The target was sarcosine oxidase subunit gamma from Alphaproteobacteria.

Target sequence: MADFALLHRPALADAKSGPFGAPSNAQRITLTALPEGHVLHVLSARGSGDLQDLIPRIGDGTPHAVRPYGPGQWFVIGDAPLSAAEIFGRTPLLDGKASIADQSHGRVRIGISGASVEAVLAKGTAVDLVVSNFPVGHSAMTLIGHISALISRTGEHSFELLVLRGFAASLWDELIEMSLEFGVDANFGS

Starting minibinder, 84 residues: GGLVRLLEDEDFVYIVMPLPGEVHVTAGLPGFTREVAVQVLRDHLSELPKDSPQYREAKELLDSIPSGLDEEEFREWVRRLAES

Folding the sequences together gives this model.
Amino acid sequence: MADFALLHRPALADAKSGPFGAPSNAQRITLTALPEGHVLHVLSARGSGDLQDLIPRIGDGTPHAVRPYGPGQWFVIGDAPLSAAEIFGRTPLLDGKASIADQSHGRVRIGISGASVEAVLAKGTAVDLVVSNFPVGHSAMTLIGHISALISRTGEHSFELLVLRGFAASLWDELIEMSLEFGVDANFGS
Amino acid sequence: GGLVRLLEDEDFVYIVMPLPGEVHVTAGLPGFTREVAVQVLRDHLSELPKDSPQYREAKELLDSIPSGLDEEEFREWVRRLAES
């Protein structure tokens, strides 16, 4: 243990919550500060070949928890916190072909959903989010406004955003602003 | 500042690599090498605004990592960095 322990506060602890924008209707957006859970950064070793079958093994079985991030890199996401010992215990499942860097405290998960969610996100990102071009299980790095985030489609009308901790509150506020036309319910997940 | 954390169980010694912008990466013992740390920093640099203090700090850290460190030497370097 270091001589001075850091105090951990959730990045969105002071984030705005409640309804904002246009009155309630079927087009309202739901914005959720998801549990911090675990965010496992998986990096392939040089010459490791196809890791497709190995990466999901370190997850918890949640559908679409494996998020491609870049060449030979993925995030494996879940709601339940994992201890360092639990993460270390999962590393052998990668058969020496990849490494895990735990980014659970450095990246924040935000959920956004609603019938008009694509129209909202289009205000901030240039990624083509039409479902035929960006189906469930796809992810891409993008700017939303001026903030980098990994955007992932999790359902027909739902996305998750993964953002560096230091920019999470600003992204949260930007998403509320983008949603005002349709109305938004901003809330904290369990 | 950066901190090096040792986990509570001596059978599981993990090094937390401090990164600028209040990001912490837990360095697992098996396979968390200089090469992995460099890639994590490059990824952060690609996401940080280039005119931000966080970008400058991450760039300086990346540039400070000595070349040619094996895994044990890299862990020692991280430990010394955290003490400064």

Every gain, loss and tie described here was computed rather than measured, as were the structures.

The first candidate, L7Q, was predicted to be harmless. Neither leucine nor glutamine at this position in the binder's first strand kept steady contact with the target, and the starting design remained the running best.

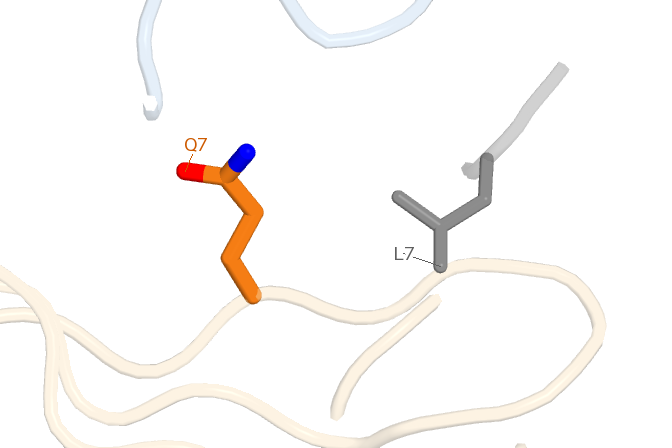
L7Q, with the old side chain gray and the new one orange; target residues, blue in close-ups, are too distant to appear here. Dashes in these pictures mark polar contacts in a single prediction; the text counts only contacts that most of the models share.

With P20N/F32N, the modelled interaction got stronger. Both changes lay in binder loops. F32 had only grazed target A101, whereas N32 hydrogen-bonded to target S99; N20 brushed target G106, R165 and G166, where proline had made no lasting contact. The binder shifted, bringing its D11, L29 and Q54 against target F88, G96 and F167 respectively, while its P30 left target F88 and its D43 lost a hydrogen bond to target Q73. A polar partner for S99 may have helped, but neither change was tested alone. This became the running best.

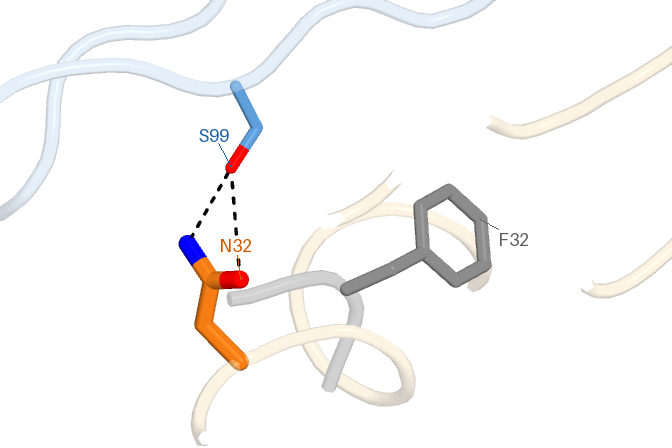
F32N beside target S99.

E22L/Q54V left the modelled interaction about the same. In the binder's third strand, leucine 22 traded glutamate's faint contacts for equally faint ones, including target F4 and H105. In the second helix, valine 54 gave up glutamine's packing against target F167, suggesting that contact was dispensable. The pair was not kept.

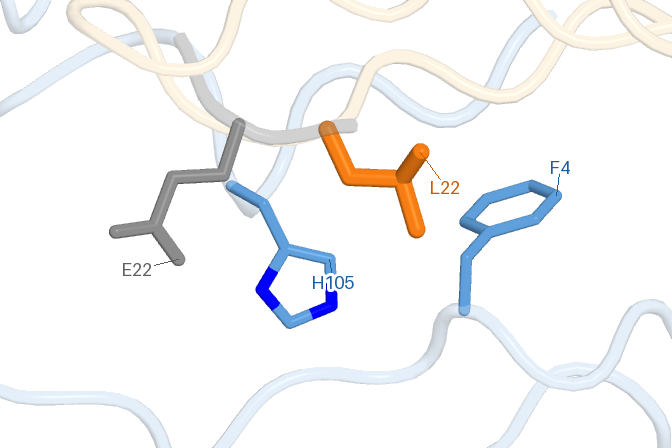
E22L with target F4 and H105.

D11F/N32L was predicted to be harmful. In a binder loop, F11 lay against target A84, A85 and F88, where aspartate had reached only F88. Leucine 32, however, could not keep the hydrogen bond to target S99, and the pose moved. Losing that bond may have outweighed the added hydrophobic contact, although the two effects could not be separated.

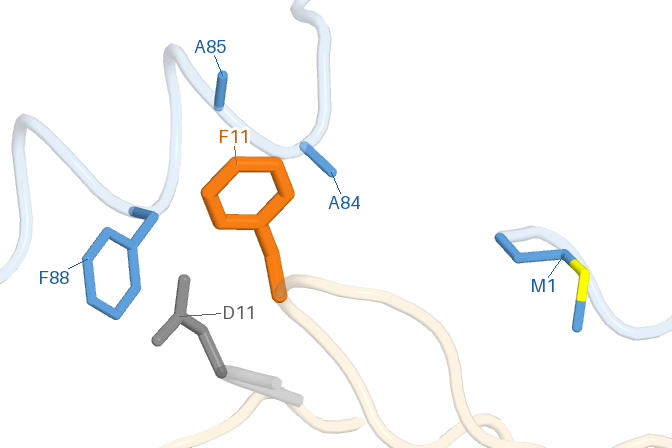
D11F among target M1, A84, A85 and F88.

The candidate carrying L48F had a much weaker modelled interaction. In the loop after the binder's first helix, phenylalanine met target L164 and F167 just as leucine had, but neighbouring binder E47 lost its backbone hydrogen bond to target S148, and more distant contacts with target F88 and G96 disappeared. The rigid ring was probably too bulky to let the binder settle.

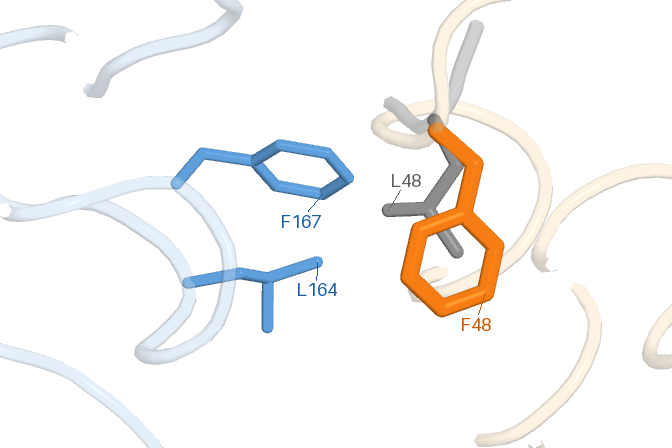
L48F next to target L164 and F167.

E47I was predicted to be very harmful. From the binder's first helix, glutamate had formed a salt bridge with target R107, a hydrogen bond to Y69 and a backbone hydrogen bond to S148, while also resting against M141. Isoleucine offered only nonpolar contact with target L164 and F167. Binder D43 took up a salt bridge with R107, but that apparently could not replace glutamate's network.

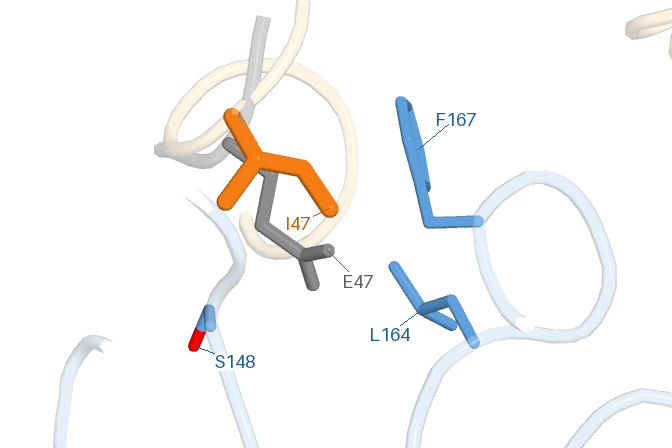
E47I with target S148, L164 and F167.

G28N made little predicted difference. Glycine in the binder's third strand had skimmed target S99 and I100, and asparagine skimmed F88 instead, finding no hydrogen-bond partner for its amide. The running best was unchanged.

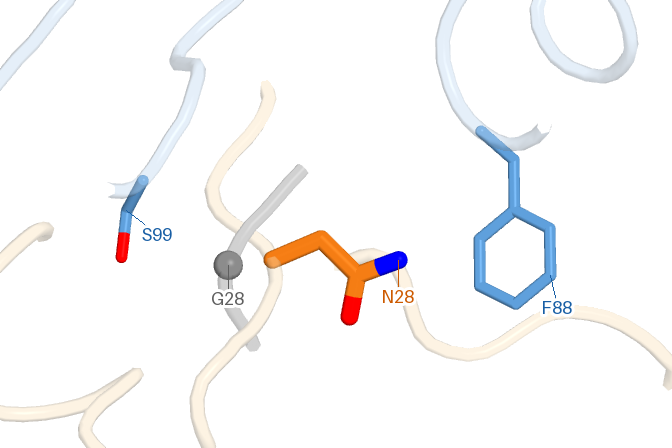
G28N near target F88 and S99.

After V36L, the modelled interaction got much weaker. Valine in the binder's first helix had sat lightly against target L43, S99 and A101. Leucine pressed more fully on L43 and S99, but binder N32 lost its hydrogen bond to S99, and binder D11 and L29 lost contacts too. The longer side chain may have wedged the surfaces apart.

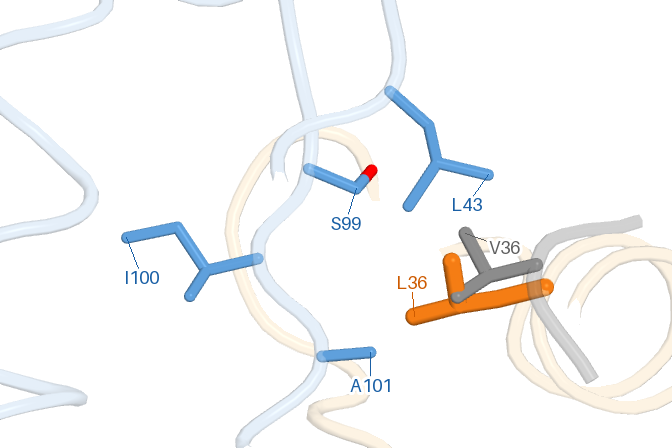
V36L with target L43, S99, I100 and A101.

A27R was predicted to be helpful and joined the running best. The contacts did not explain this well: alanine in the binder's third strand had shared a backbone hydrogen bond with target I100, whereas arginine had no persistent partner in this model. The only gain was elsewhere, between binder Q54 and target G166.

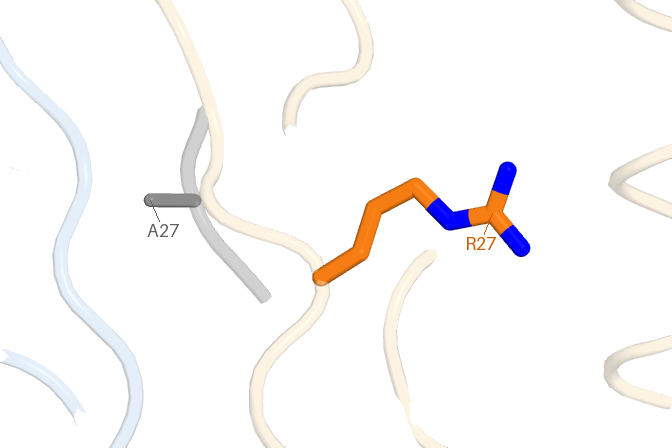
A27R, with no target residue near enough to be drawn.

The modelled interaction held steady with F12Y/L48M. In a binder loop, phenylalanine 12 had nestled against target A84, I87 and F88; tyrosine dropped I87 but hydrogen-bonded to the backbone of A84 and F88. Flexible methionine preserved leucine 48's contacts with target L164 and F167. Neither change was carried forward.

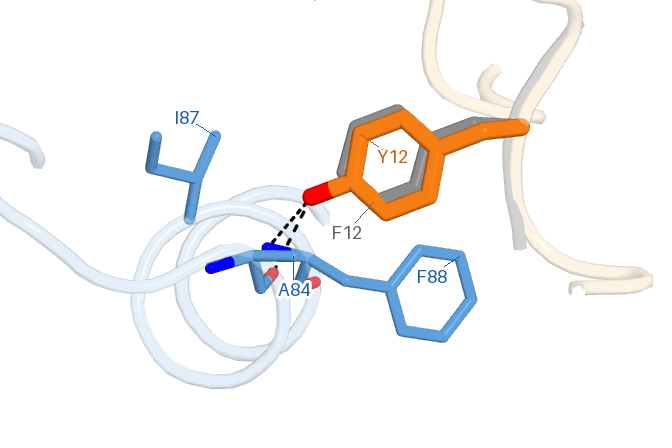
F12Y beside target A84, I87 and F88.

R5K was predicted to be harmless and was not retained. It kept a positive charge in the binder's first strand, where neither side chain consistently reached the target.

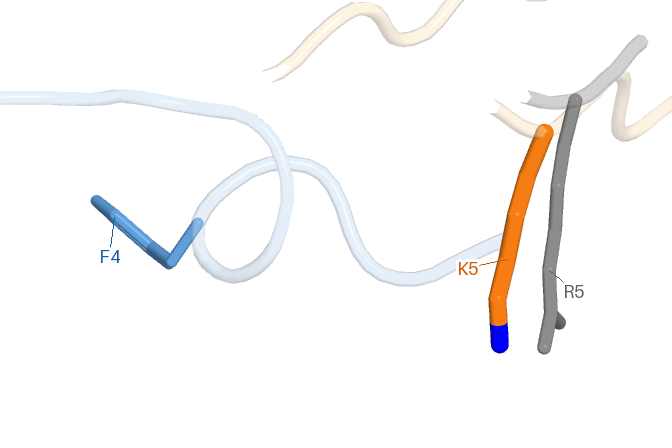
R5K with target F4.

L3R/E47K greatly weakened the modelled interaction. Binder loop position 3 stayed clear of the target before and after. Lysine 47 still hydrogen-bonded to target Y69, but put a positive charge beside target R107 in place of the salt bridge. The binder moved, and its third strand lost backbone bonds to target I100 and D102. Given the E47I result, losing the acid was the likelier cause, though L3R was not tested separately.

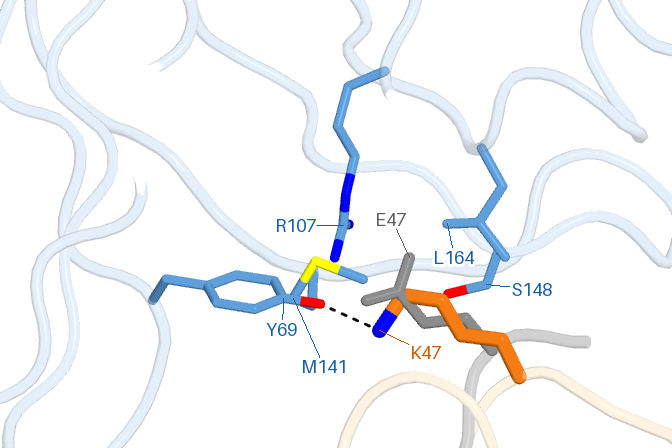
E47K among target Y69, R107, M141, S148 and L164.

For F12Y/L48V, the prediction was a much weaker interaction. In a shifted pose, binder Y12 held only target A84, while V48 kept target F167 but lost L164. This candidate differed from the harmless F12Y/L48M only at position 48, which pointed to valine. Its short, branched side chain probably could not span the patch that leucine and methionine covered.

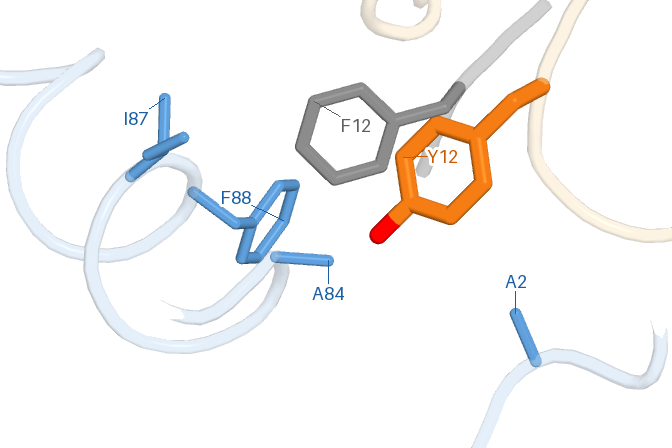
F12Y with target A2, A84, I87 and F88.

G21Y/H24Y was predicted to be harmful. Tyrosine at binder loop position 21 leaned on target G106, where glycine had brushed H105 and R165. In the third strand, tyrosine 24 kept histidine's backbone bond to target D102. Elsewhere, binder S52 and Q54 lost their hold on target F167 and G166, so the added bulk may have unsettled that region, though neither change could be singled out.

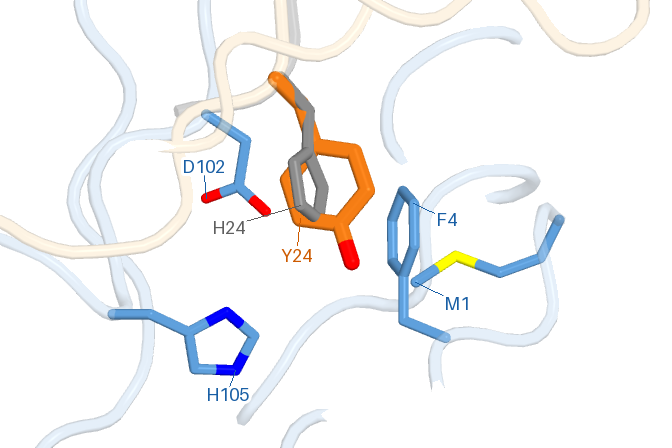
H24Y near target M1, F4, D102 and H105.

H24D/G28I strengthened the modelled interaction. Both positions were in the binder's third strand. Aspartate 24 lay against target G106 instead of pairing with the D102 backbone, and isoleucine 28 lightly met target I100 and A101, where glycine had lacked steady contact. The pose changed: binder T26 lost its bonds to target I100, L19 reached target G166 and F167, and N20 hydrogen-bonded to the G166 backbone. The benefit may have come from the strand sliding into a new alignment. Both changes entered the running best.

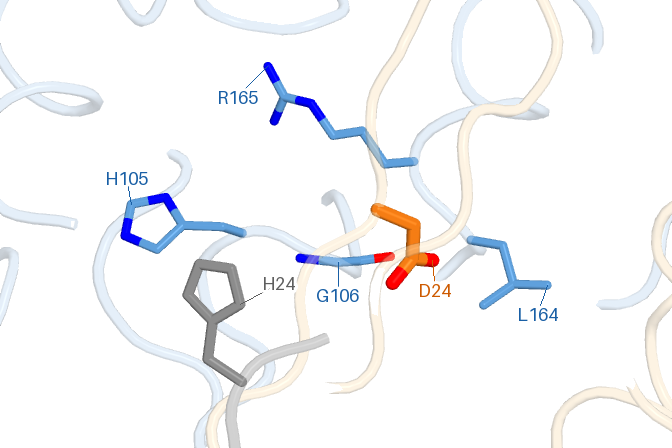
H24D with target H105, G106, L164 and R165.

Y14W/I28V produced no clear change in the modelled interaction. Tryptophan in the binder's second strand reached target L6, which tyrosine had not, and valine 28 kept isoleucine's glancing contacts. Binder D24 moved from target G106 to the backbone of R165 and G166. These new contacts brought no evident advantage, and the pair was set aside.

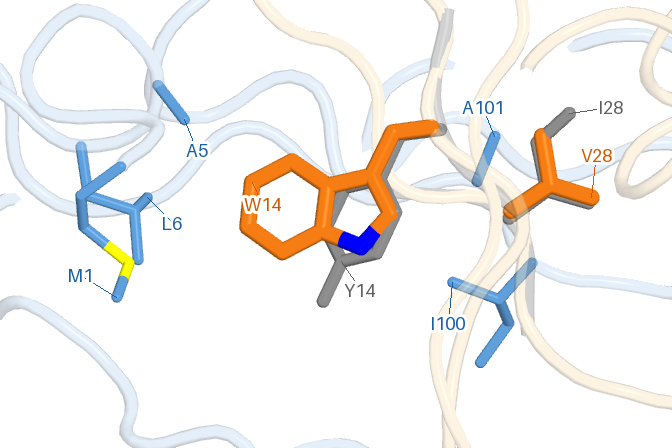
Y14W/I28V with target M1, A5, L6, I100 and A101.

The best design overall carried P20N/H24D/A27R/G28I/F32N. Its modelled interaction was far stronger than the starting design's, and its interface was predicted with confidence.

Final sequence: GGLVRLLEDEDFVYIVMPLNGEVDVTRILPGNTREVAVQVLRDHLSELPKDSPQYREAKELLDSIPSGLDEEEFREWVRRLAES

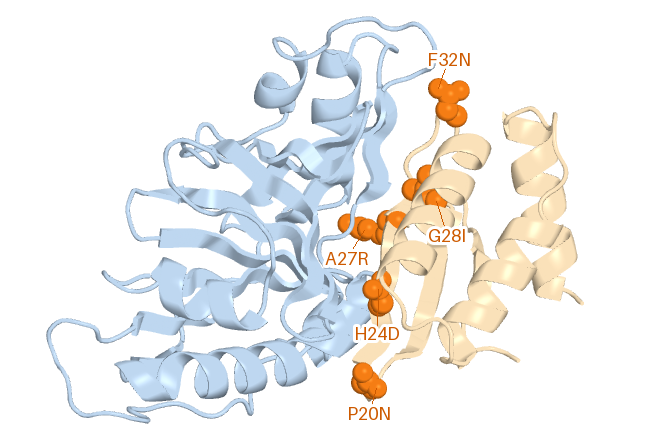
The whole final complex, with the target pale blue, the binder pale orange and side chains that differ from the start as orange spheres.

The predictions favored glutamate at binder position 47, facing target R107 and Y69, and leucine or methionine at 48, by target L164 and F167. They preferred compact valine at 36 against target L43, and accepted phenylalanine or tyrosine at 12 near target A84 and F88. In the best model, the binder's third strand and the following loop paired with the target backbone: binder V25, R27 and L29 bonded to target H105, D102 and I100 respectively. Binder R27 and E22 also formed salt bridges there with target D102 and R165. Asparagines at 20 and 32, and aspartate 24 with isoleucine 28, were favored as pairs, although N32's bond to target S99 did not persist in that model.

The predictions argued against a nonpolar or positive residue at 47, a bulky ring or short valine at 48, and leucine at 36. Paired tyrosines at 21 and 24, and D11F/N32L, were also disfavored. Extra hydrophobic contact was not predicted to pay when it came at the cost of hydrogen bonds to target S99, S148 or G166.